Mutating an antibody Fv against a FeoC domain protein

The antibody covers a largely polar surface of its target, a transcriptional regulator HTH-type FeoC domain-containing protein from Gammaproteobacteria. This surface includes a helix bearing two valines, neighbouring strands, and loops carrying arginine and glutamate.

Target sequence: MILTRLKDHLVVNGRTNRTELAKIFGISEDGIDAMLTLWVAKGKISTTVSERPRLGQLNCDVYYRWNEEYELAVTVIN

Starting antibody: VH: QITLKESGPTLVKPTQTLTLTCTVSGFSLTSYNIHWIRQPPGKALEWLGVIFVSDLKGYNAAFMSRLTITKDNSKNQVVLTMNNMDPVDTATYYCARQDRNHYALDYWGQGTLVTVSS VL: DIQMTQSPSSLSASVGDRVTITCKASQDIIYDLAWYQQKPGKAPKLLIYDASNRYTGVPDRFSGSGYGTDFTFTISSLQPEDIATYFCQQHFSGRYTFGQGTKLEIK

Computed backbone of the complex, before any changes:
């Protein structure tokens, strides 16, 4: 559902700013972080933090990108 | 010994459909995304599209109405289909492999020149 | 789409010269930029990825730098075999785009 749409977005559109993802999917930035947390923990999504001065302020832009790395053969079995 | 090789017709008439096959060796299409790029004679490289390991596709907006990319993992083949060819589509067509870590195009085929002319 | 603007479009230099080519992105692409070398009649070859990392087997005289929108490619000491067209390409977006190319000739 929404997780599949998030994955497909990152795969097809490439590296995407967290703020942009939040706008596209109509949820908070914290909501984006929460939804992607398992993929980030597994290394399926990489996170890049970019600090940029804007109007005399230090801002952090967070970017997400899907990793196309070889996936381990994970057996979903008990 | 990673290789990509483009094959197909070298001469196409206007309005006809072009079909090019990229045959890969030394790696699996289940692990790597494949891109198509073209280059008109003496001009810049132009990205056409990508087929992802998941079978999702991305297309250049300028071509998406007449461009289709498909693949057969078991045959190590990626197929480009472009409808309604025009003389302005005369170019060398390349397939290239996307690196899994940095996403640049690390291996390219030798390219095939397709001439569109009456 | 993200437009990549290279300059110069062509240049002529002597063996041993330091050569600099620039590439400007129409939006912030952080460091997701590659440089390719294309010799006449051949496919492009990857030289630099992630703005500054040399690809395997690429000589030390080739280097890249930049972050955000402004990127530089440098050949520290031009060799005769470096005659080629050089392209930048962004891999930030899933819809890749290339610069127009810079044709490098030897005087």
């Amino acid at each position: 559902m929404i997780l599949t749409r998030l994955k497909d977005h990152l795969v097809v559109n490439g590296r995407t700013n967290r703020t942009e993802l939040a706008k596209i999917f109509g949820i908070s930035e914290d909501g984006i972080d929460a939804m992607l947390t398992l993929w980030v923990a597994k290394g399926k999504i990489s996170t890049t933090v970019s600090e940029r001065p804007r109007l005399g302020q230090l801002n952090c832009d967070v970017y997400y990108r899907w990793n196309e790395e070889y996936e381990l053969a994970v057996t979903v079995i008990n | 010994q990673i290789t990509l090789k483009e094959s197909g017709p070298t001469l196409v008439k206007p309005t006809q459909t072009l079909t090019l096959t990229c045959t890969v060796s030394g790696f699996s299409l289940t692990s790597y995304n494949i891109h198509w790029i073209r280059q008109p004679p003496g001009k810049a490289l132009e990205w056409l599209g990508v087929i992802f390991v998941s079978d999702l596709k991305g297309y250049n907006a300028a071509f998406m109405s007449r461009l289709t990319i498909t693949k057969d993992n078991s045959k190590n083949q990626v197929v480009l289909t472009m409808n309604n060819m025009d003389p302005v589509d005369t170019a060398t067509y390349y397939c290239a492999r996307q690196d899994r870590n940095h996403y640049a195009l690390d291996y390219w085929g030798q390219g095939t020149l397709v001439t569109v002319s009456s | 789409d993200i437009q990549m603007t290279q300059s110069p479009s062509s240049l002529s230099a002597s063996v041993g010269d330091r050569v600099t080519i620039t590439c400007k992105a129409s939006q912030d692409i952080i460091y997701d930029l590659a440089w390719y070398q294309q010799k006449p009649g051949k496919a492009p070859k990857l030289l630099i990825y992630d703005a500054s990392n040399r690809y395997t087997g690429v000589p030390d005289r080739f280097s890249g730098s930049g972050y955000g929108t402004d990127f530089t490619f440098t050949i520290s000491s031009l060799q005769p075999e470096d005659i080629a067209t050089y392209f930048c390409q962004q891999h930030f977006s899933g819809r890749y785009t290339f610069g127009q190319g810079t044709k490098l000739e030897i005087k």

Antibody residues are marked VH or VL and numbered sequentially along each chain; unmarked residues belong to the target. All structures and outcomes here are computed predictions, plausible but untested by measurement. The baseline is the best design so far, initially the starting antibody.

VL His91 has no steady contact with the target. Is the VL His91 to Asn mutant better, worse or the same as the baseline for binding?

Prediction: Better, and the mutation is carried forward. The asparagine has no steady contact either, so the contacts do not explain the gain.

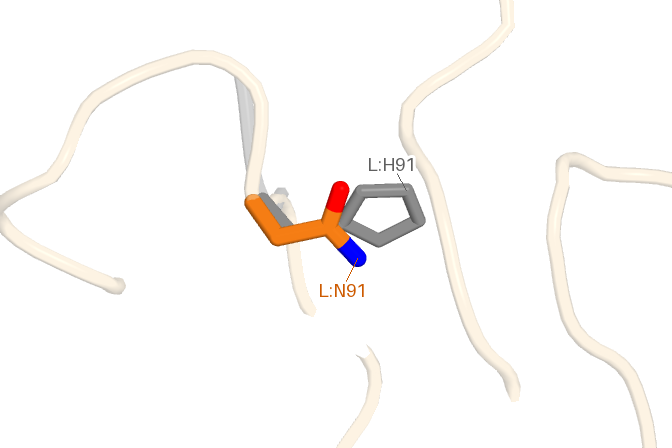
VL His91 to Asn, with the old side chain gray and the new one orange; target residues, blue in other close-ups, are too distant to be drawn. The close-ups each come from a single predicted structure, whose polar contacts are dashed; the discussion ignores those that don't recur across predictions.

The backbone of VH Asn101 hydrogen-bonds to Arg65, and VL Ile30 rests against Tyr63. Claim: combining VH Asn101 to Lys with VL Ile30 to Leu makes a better binder. Agree or disagree?

Prediction: Agree, it is expected to bind better, and both mutations join the baseline. The leucine reaches Arg15 as well as Tyr63, the lysine only grazes Arg65 and Glu69, and VH Tyr103 loses its bond to the Glu68 backbone. Improved packing may contribute, but neither mutation is tested alone.

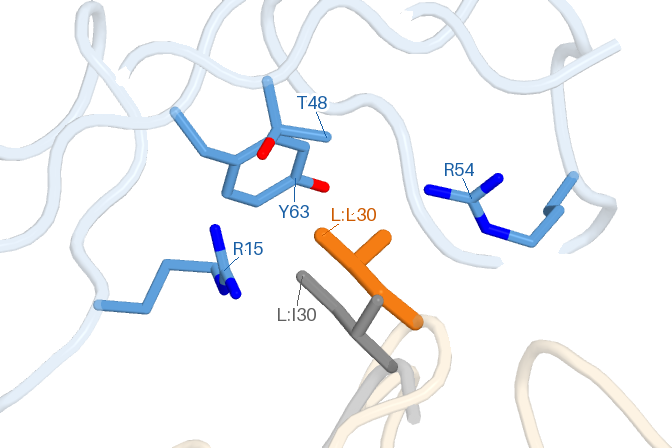
VL Ile30 to Leu, with target Arg15, Thr48, Arg54 and Tyr63.

VH Val53 just brushes Glu68. Assume VH Val53 to Ile is introduced. Is binding predicted to drop?

Prediction: No, it should stay level, and the baseline is unchanged. Isoleucine makes the same faint contact, so its extra carbon seems to add little.

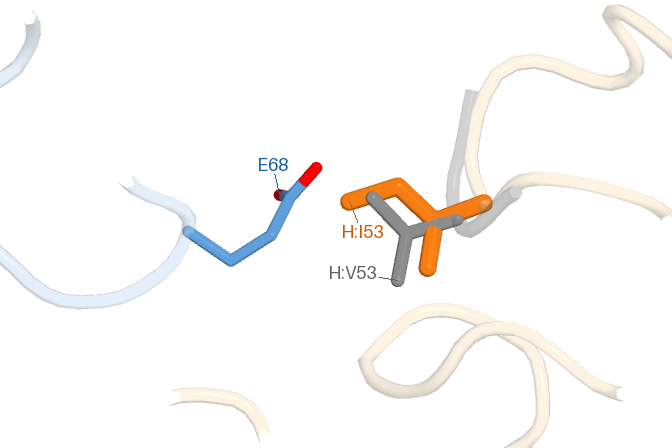
VH Val53 to Ile, beside target Glu68.

VH Lys101 lightly touches Arg65 and Glu69. Is VH Lys101 to Arg deleterious to binding?

Prediction: No, it is modelled as neutral, and lysine stays. Arginine forms a salt bridge with Glu69 and a backbone hydrogen bond to Arg65, while VH Tyr103 regains its bond to Glu68. The cost of taking these polar groups out of water may offset the new bonds.

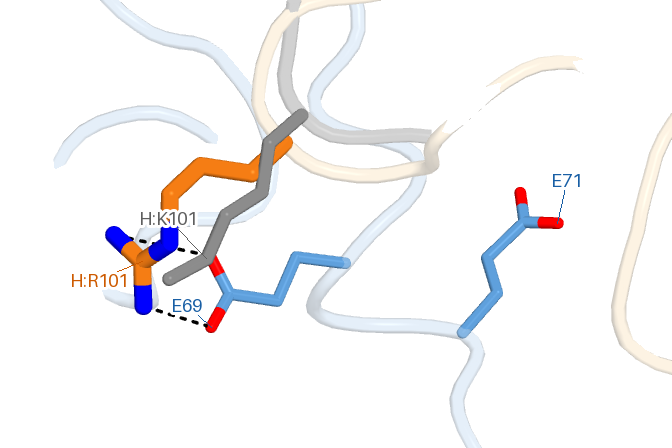
VH Lys101 to Arg, with target Glu69 and Glu71.

VH Val53 still only skims Glu68. Is the VH Val53 to Tyr mutant likely to gain or lose affinity?

Prediction: It is expected to lose affinity, so valine stays. Tyrosine lies against Glu68 and Glu71 and hydrogen-bonds to the latter. Elsewhere, VL Asn91 gains bonds to Arg65, but VL Tyr67 loses its bond to Ser50. The bulky ring may shift the antibody in a way that isoleucine does not.

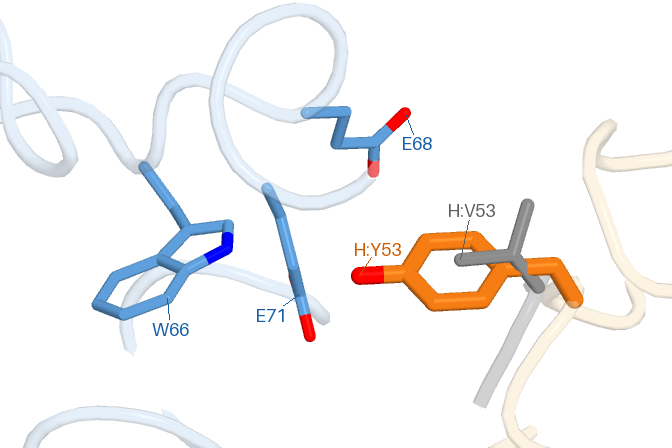
VH Val53 to Tyr, with target Trp66, Glu68 and Glu71.

VL Phe92 sits against Arg15 and Tyr63, and its backbone hydrogen-bonds to that of Arg15. Should the VL Phe92 to Leu mutant bind worse than the baseline?

Prediction: Yes, it is computed to be worse and is dropped. Leucine keeps both interactions with Arg15 but loses Tyr63, and VL Leu30 comes away from Arg15. The broad aromatic ring probably spans the two target side chains better.

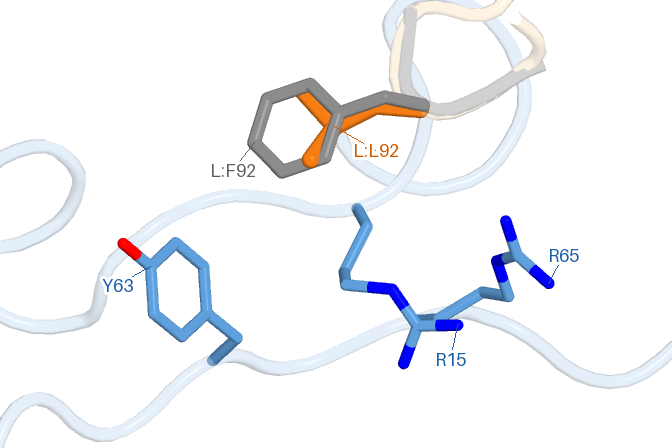
VL Phe92 to Leu, with target Arg15, Tyr63 and Arg65.

VL Gly94 makes a backbone-to-backbone hydrogen bond with Asn13. Is the VL Gly94 to Arg mutant better, worse or the same?

Prediction: Worse, so glycine stays. The bond survives, arginine adds contacts with Val12, Asn13 and Gly14, and VH Gln98 gains a bond to Glu68. These additions do not explain the loss, although a long side chain may strain such a close approach of backbones.

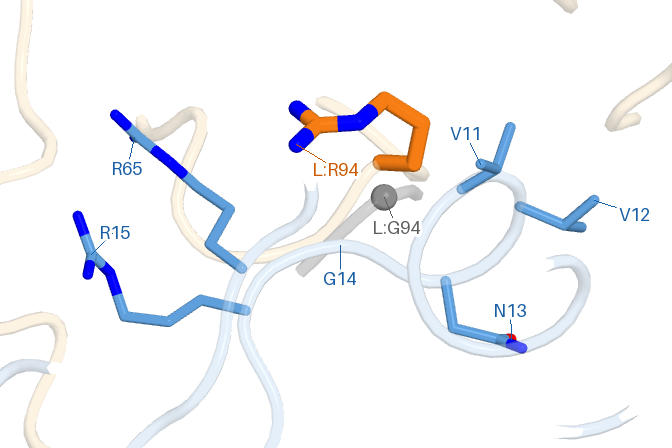
VL Gly94 to Arg, with target Val11 through Arg15, and Arg65.

VL Phe92 contacts Arg15 and Tyr63, while VL Ser93 grazes Asn13 and Gly14. Claim: VL Phe92 to Ile with VL Ser93 to Met improves binding. Agree or disagree?

Prediction: Disagree; predicted binding is far worse, and neither is kept. Isoleucine holds Arg15 but loses Tyr63, as leucine does, and methionine scarcely reaches Asn13. The missing ring is again a likely factor, though methionine may share the blame.

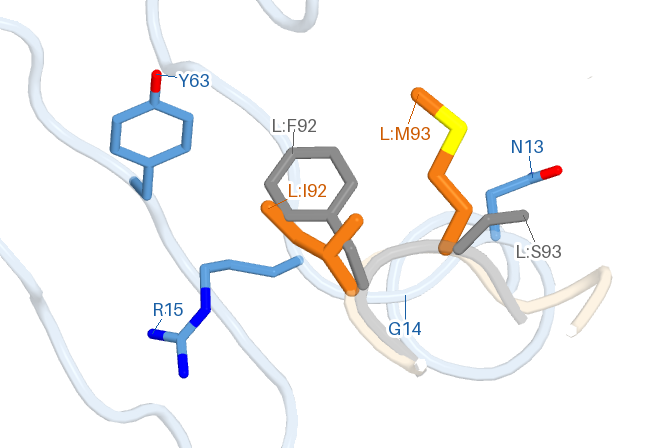
VL Phe92 to Ile and VL Ser93 to Met, with target Asn13, Gly14, Arg15 and Tyr63.

VH Tyr103 leans on Arg65 and hydrogen-bonds to the Trp66 backbone. If VH Tyr103 to His is introduced, is binding predicted to drop?

Prediction: No, it is predicted to rise, and this mutant becomes the baseline. Histidine keeps both contacts and adds a hydrogen bond to Asn67. VH Val53 now settles against Glu68, and the backbones of VH Arg100 and VH Lys101 bond to Glu68 and Arg65 respectively. A smaller, more polar ring may suit this polar stretch better.

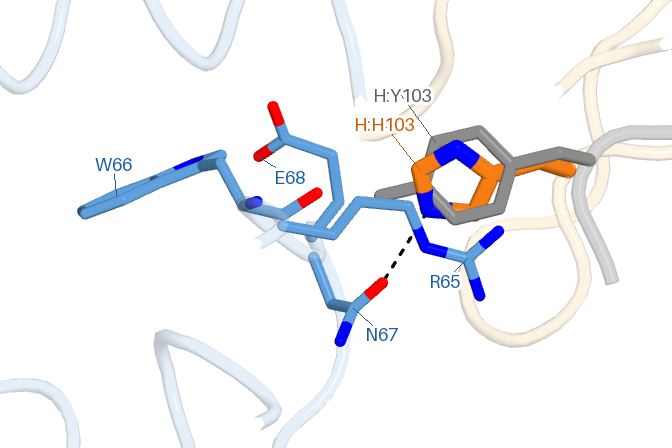
VH Tyr103 to His, with target Arg65, Trp66, Asn67 and Glu68.

VH Phe52 covers Val11 and Val12, and VH His103 engages Arg65, Trp66 and Asn67. Is VH Phe52 to His together with VH His103 to Arg deleterious?

Prediction: No, the pair is modelled as neutral, and the baseline stands. VH His52 touches only Val11. VH Arg103 lies against the like-charged Arg65 without histidine's hydrogen bonds, and the contacts just gained by VH Val53, VH Arg100 and VH Lys101 disappear. The contacts do not explain why the result holds level.

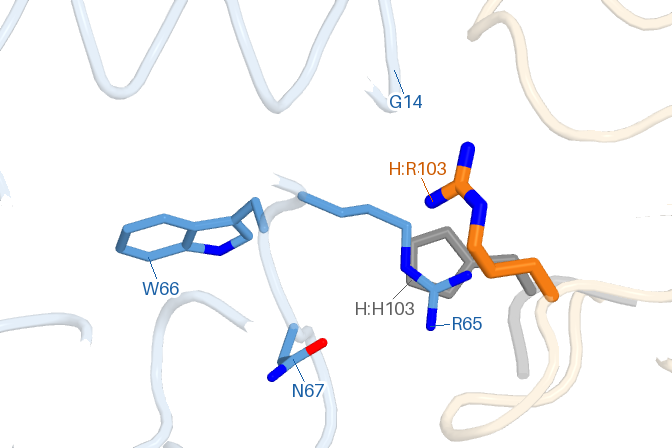
VH His103 to Arg, with target Gly14, Arg65, Trp66 and Asn67.

VL Asp32 forms salt bridges with both Arg15 and Arg65. Is the VL Asp32 to Trp mutant likely to gain or lose affinity?

Prediction: A large loss is expected, and aspartate stays. The mutant cannot be placed reliably on the target, so its contacts are unknown. A bulky neutral ring probably deprives both arginines of their countercharge and may crowd them.

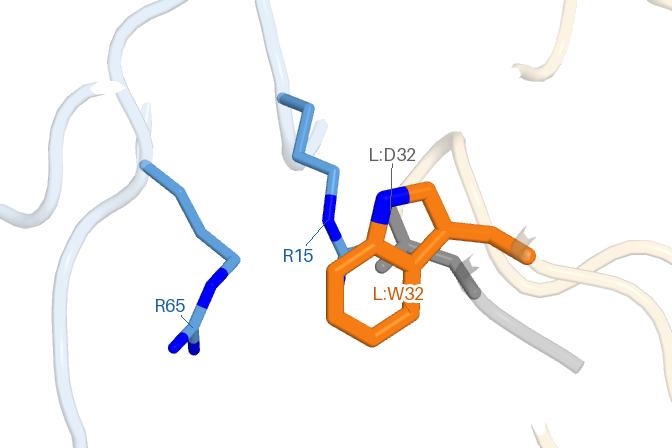
VL Asp32 to Trp, with target Arg15 and Arg65.

The VH Lys101 backbone bonds to Arg65, while VH His103 touches Arg65 and bonds to Trp66 and Asn67. Should VH Lys101 to Asn with VH His103 to Trp bind worse than the baseline?

Prediction: Yes, modelled binding is worse, and neither is kept. Asparagine only brushes Glu69, and tryptophan retains just the packing against Arg65. VL Asn91 gains bonds to Arg65, but VH Val53 and VH Arg100 lose interactions with Glu68, and VL Tyr31 leaves Thr75. The large, mostly nonpolar ring may fit poorly, though its effect is not isolated.

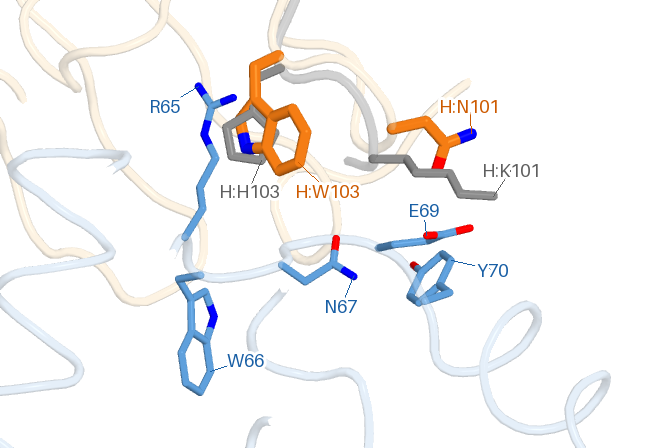
VH His103 to Trp and VH Lys101 to Asn, with target Arg65, Trp66, Asn67, Glu69 and Tyr70.

VL Asp28 is in marginal contact with Arg52, and VL Phe92 spans Arg15 and Tyr63. Is VL Asp28 to Asn with VL Phe92 to Glu better, worse or the same?

Prediction: Far worse, and both are discarded. No dependable bound arrangement emerges. The result fits the other losses of the VL Phe92 ring, but removing a negative charge near Arg52 could also matter.

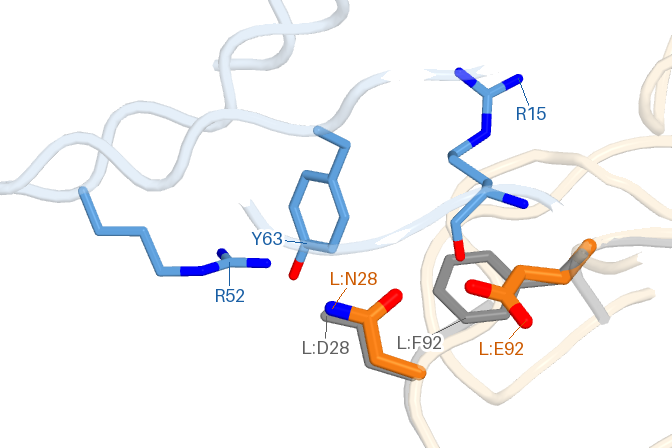
VL Phe92 to Glu and VL Asp28 to Asn, laid onto the baseline's pose, with target Arg15, Arg52 and Tyr63.

VH His103 rests on Arg65 and bonds to Trp66 and Asn67. Claim: the VH His103 to Val mutant is a better binder. Agree or disagree?

Prediction: Disagree; it is expected to bind worse, so histidine stays. Valine touches Arg65 but makes neither bond. VH Val53 and VH Arg100 lose interactions with Glu68, and VL Leu30 loses Arg15. Since arginine is tolerated here in a double mutant without those bonds, polarity or reach may matter more than any single bond.

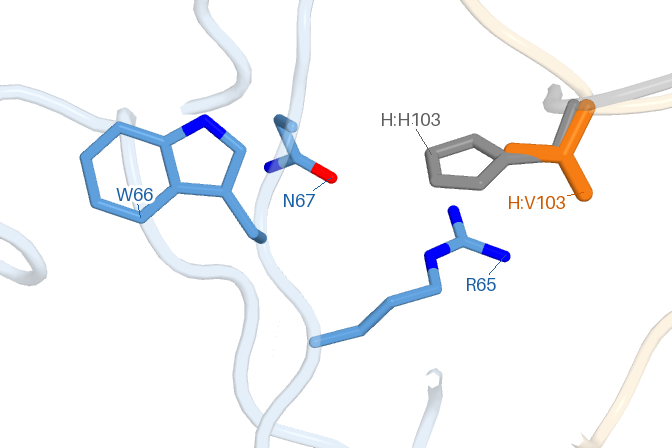
VH His103 to Val, with target Arg65, Trp66 and Asn67.

VH Arg100 lies along Glu68 and Glu69 and hydrogen-bonds to their backbones. Suppose VH Arg100 to Lys is introduced. Is binding predicted to drop?

Prediction: No, it is predicted to hold, and arginine remains. Lysine loses the hydrogen bonds but still lies against both glutamates, suggesting that a long, positive side chain is enough.

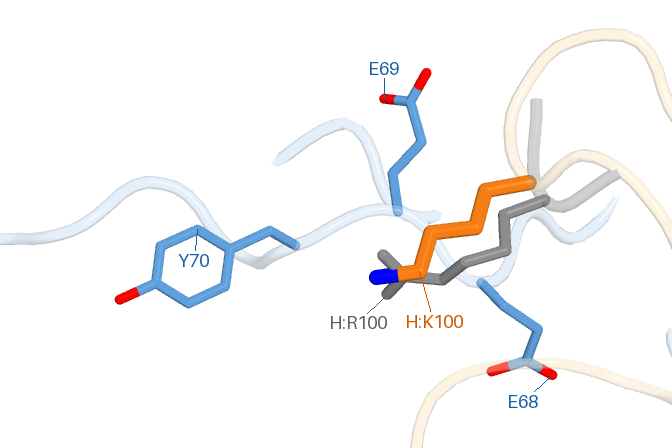
VH Arg100 to Lys, with target Glu68, Glu69 and Tyr70.

VH Val53 sits against Glu68, and VL Asp32 pairs with Arg15 and Arg65. Is VH Val53 to Asn with VL Asp32 to Gly deleterious?

Prediction: Yes, it is computed to be severely deleterious, and neither is kept. The bound structure is too uncertain to assign contacts. Glycine adds no bulk, so lost charge is the likely link with the VL Asp32 to Trp result, although the VH mutation may contribute.

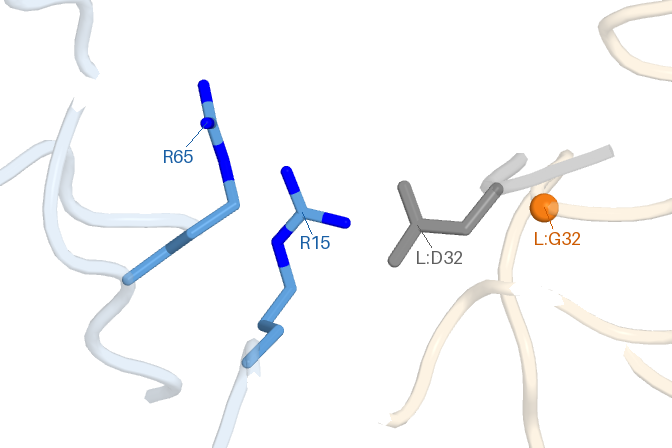
VL Asp32 to Gly, with target Arg15 and Arg65.

The best design overall carries VL His91 to Asn, VL Ile30 to Leu, VH Asn101 to Lys and VH Tyr103 to His. It is predicted to bind far better than the starting antibody, and its interface is modelled with confidence.

Final antibody: VH: QITLKESGPTLVKPTQTLTLTCTVSGFSLTSYNIHWIRQPPGKALEWLGVIFVSDLKGYNAAFMSRLTITKDNSKNQVVLTMNNMDPVDTATYYCARQDRKHHALDYWGQGTLVTVSS VL: DIQMTQSPSSLSASVGDRVTITCKASQDILYDLAWYQQKPGKAPKLLIYDASNRYTGVPDRFSGSGYGTDFTFTISSLQPEDIATYFCQQNFSGRYTFGQGTKLEIK

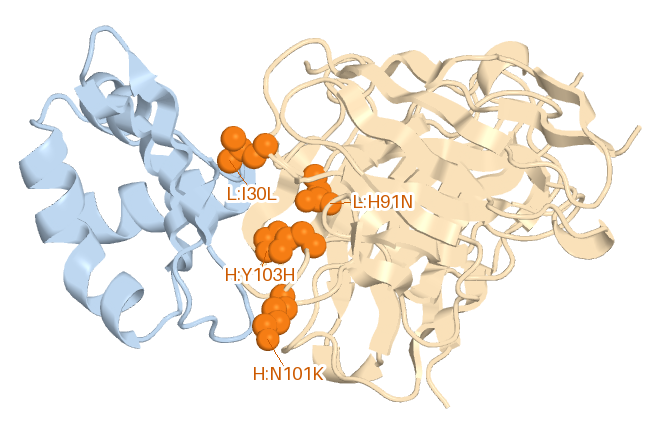
The whole final complex, with the target pale blue, the antibody pale orange and side chains that differ from the start as orange spheres.

What does this target want from a binder? The predictions favor a negative charge at VL 32, shared between Arg15 and Arg65, and an aromatic ring at VL 92 against Arg15 and Tyr63, with VL Leu30 alongside. They prefer glycine to arginine at VL 94, asparagine to histidine at VL 91, and a compact, polar histidine at VH 103. Either arginine or lysine serves at VH 100 and VH 101, near the acidic loop, and valine or isoleucine at VH 53. VH Phe52 and VH Leu56 cover the helix, while VL Tyr31 and VL Tyr67 meet the strands, though none of these four is tested alone.

The predictions argue against removing the VL Asp32 charge or the VL Phe92 ring, placing large side chains at VL 94 or VH 53, and putting valine, or possibly tryptophan, at VH 103. Extra contacts alone do not ensure better predicted binding.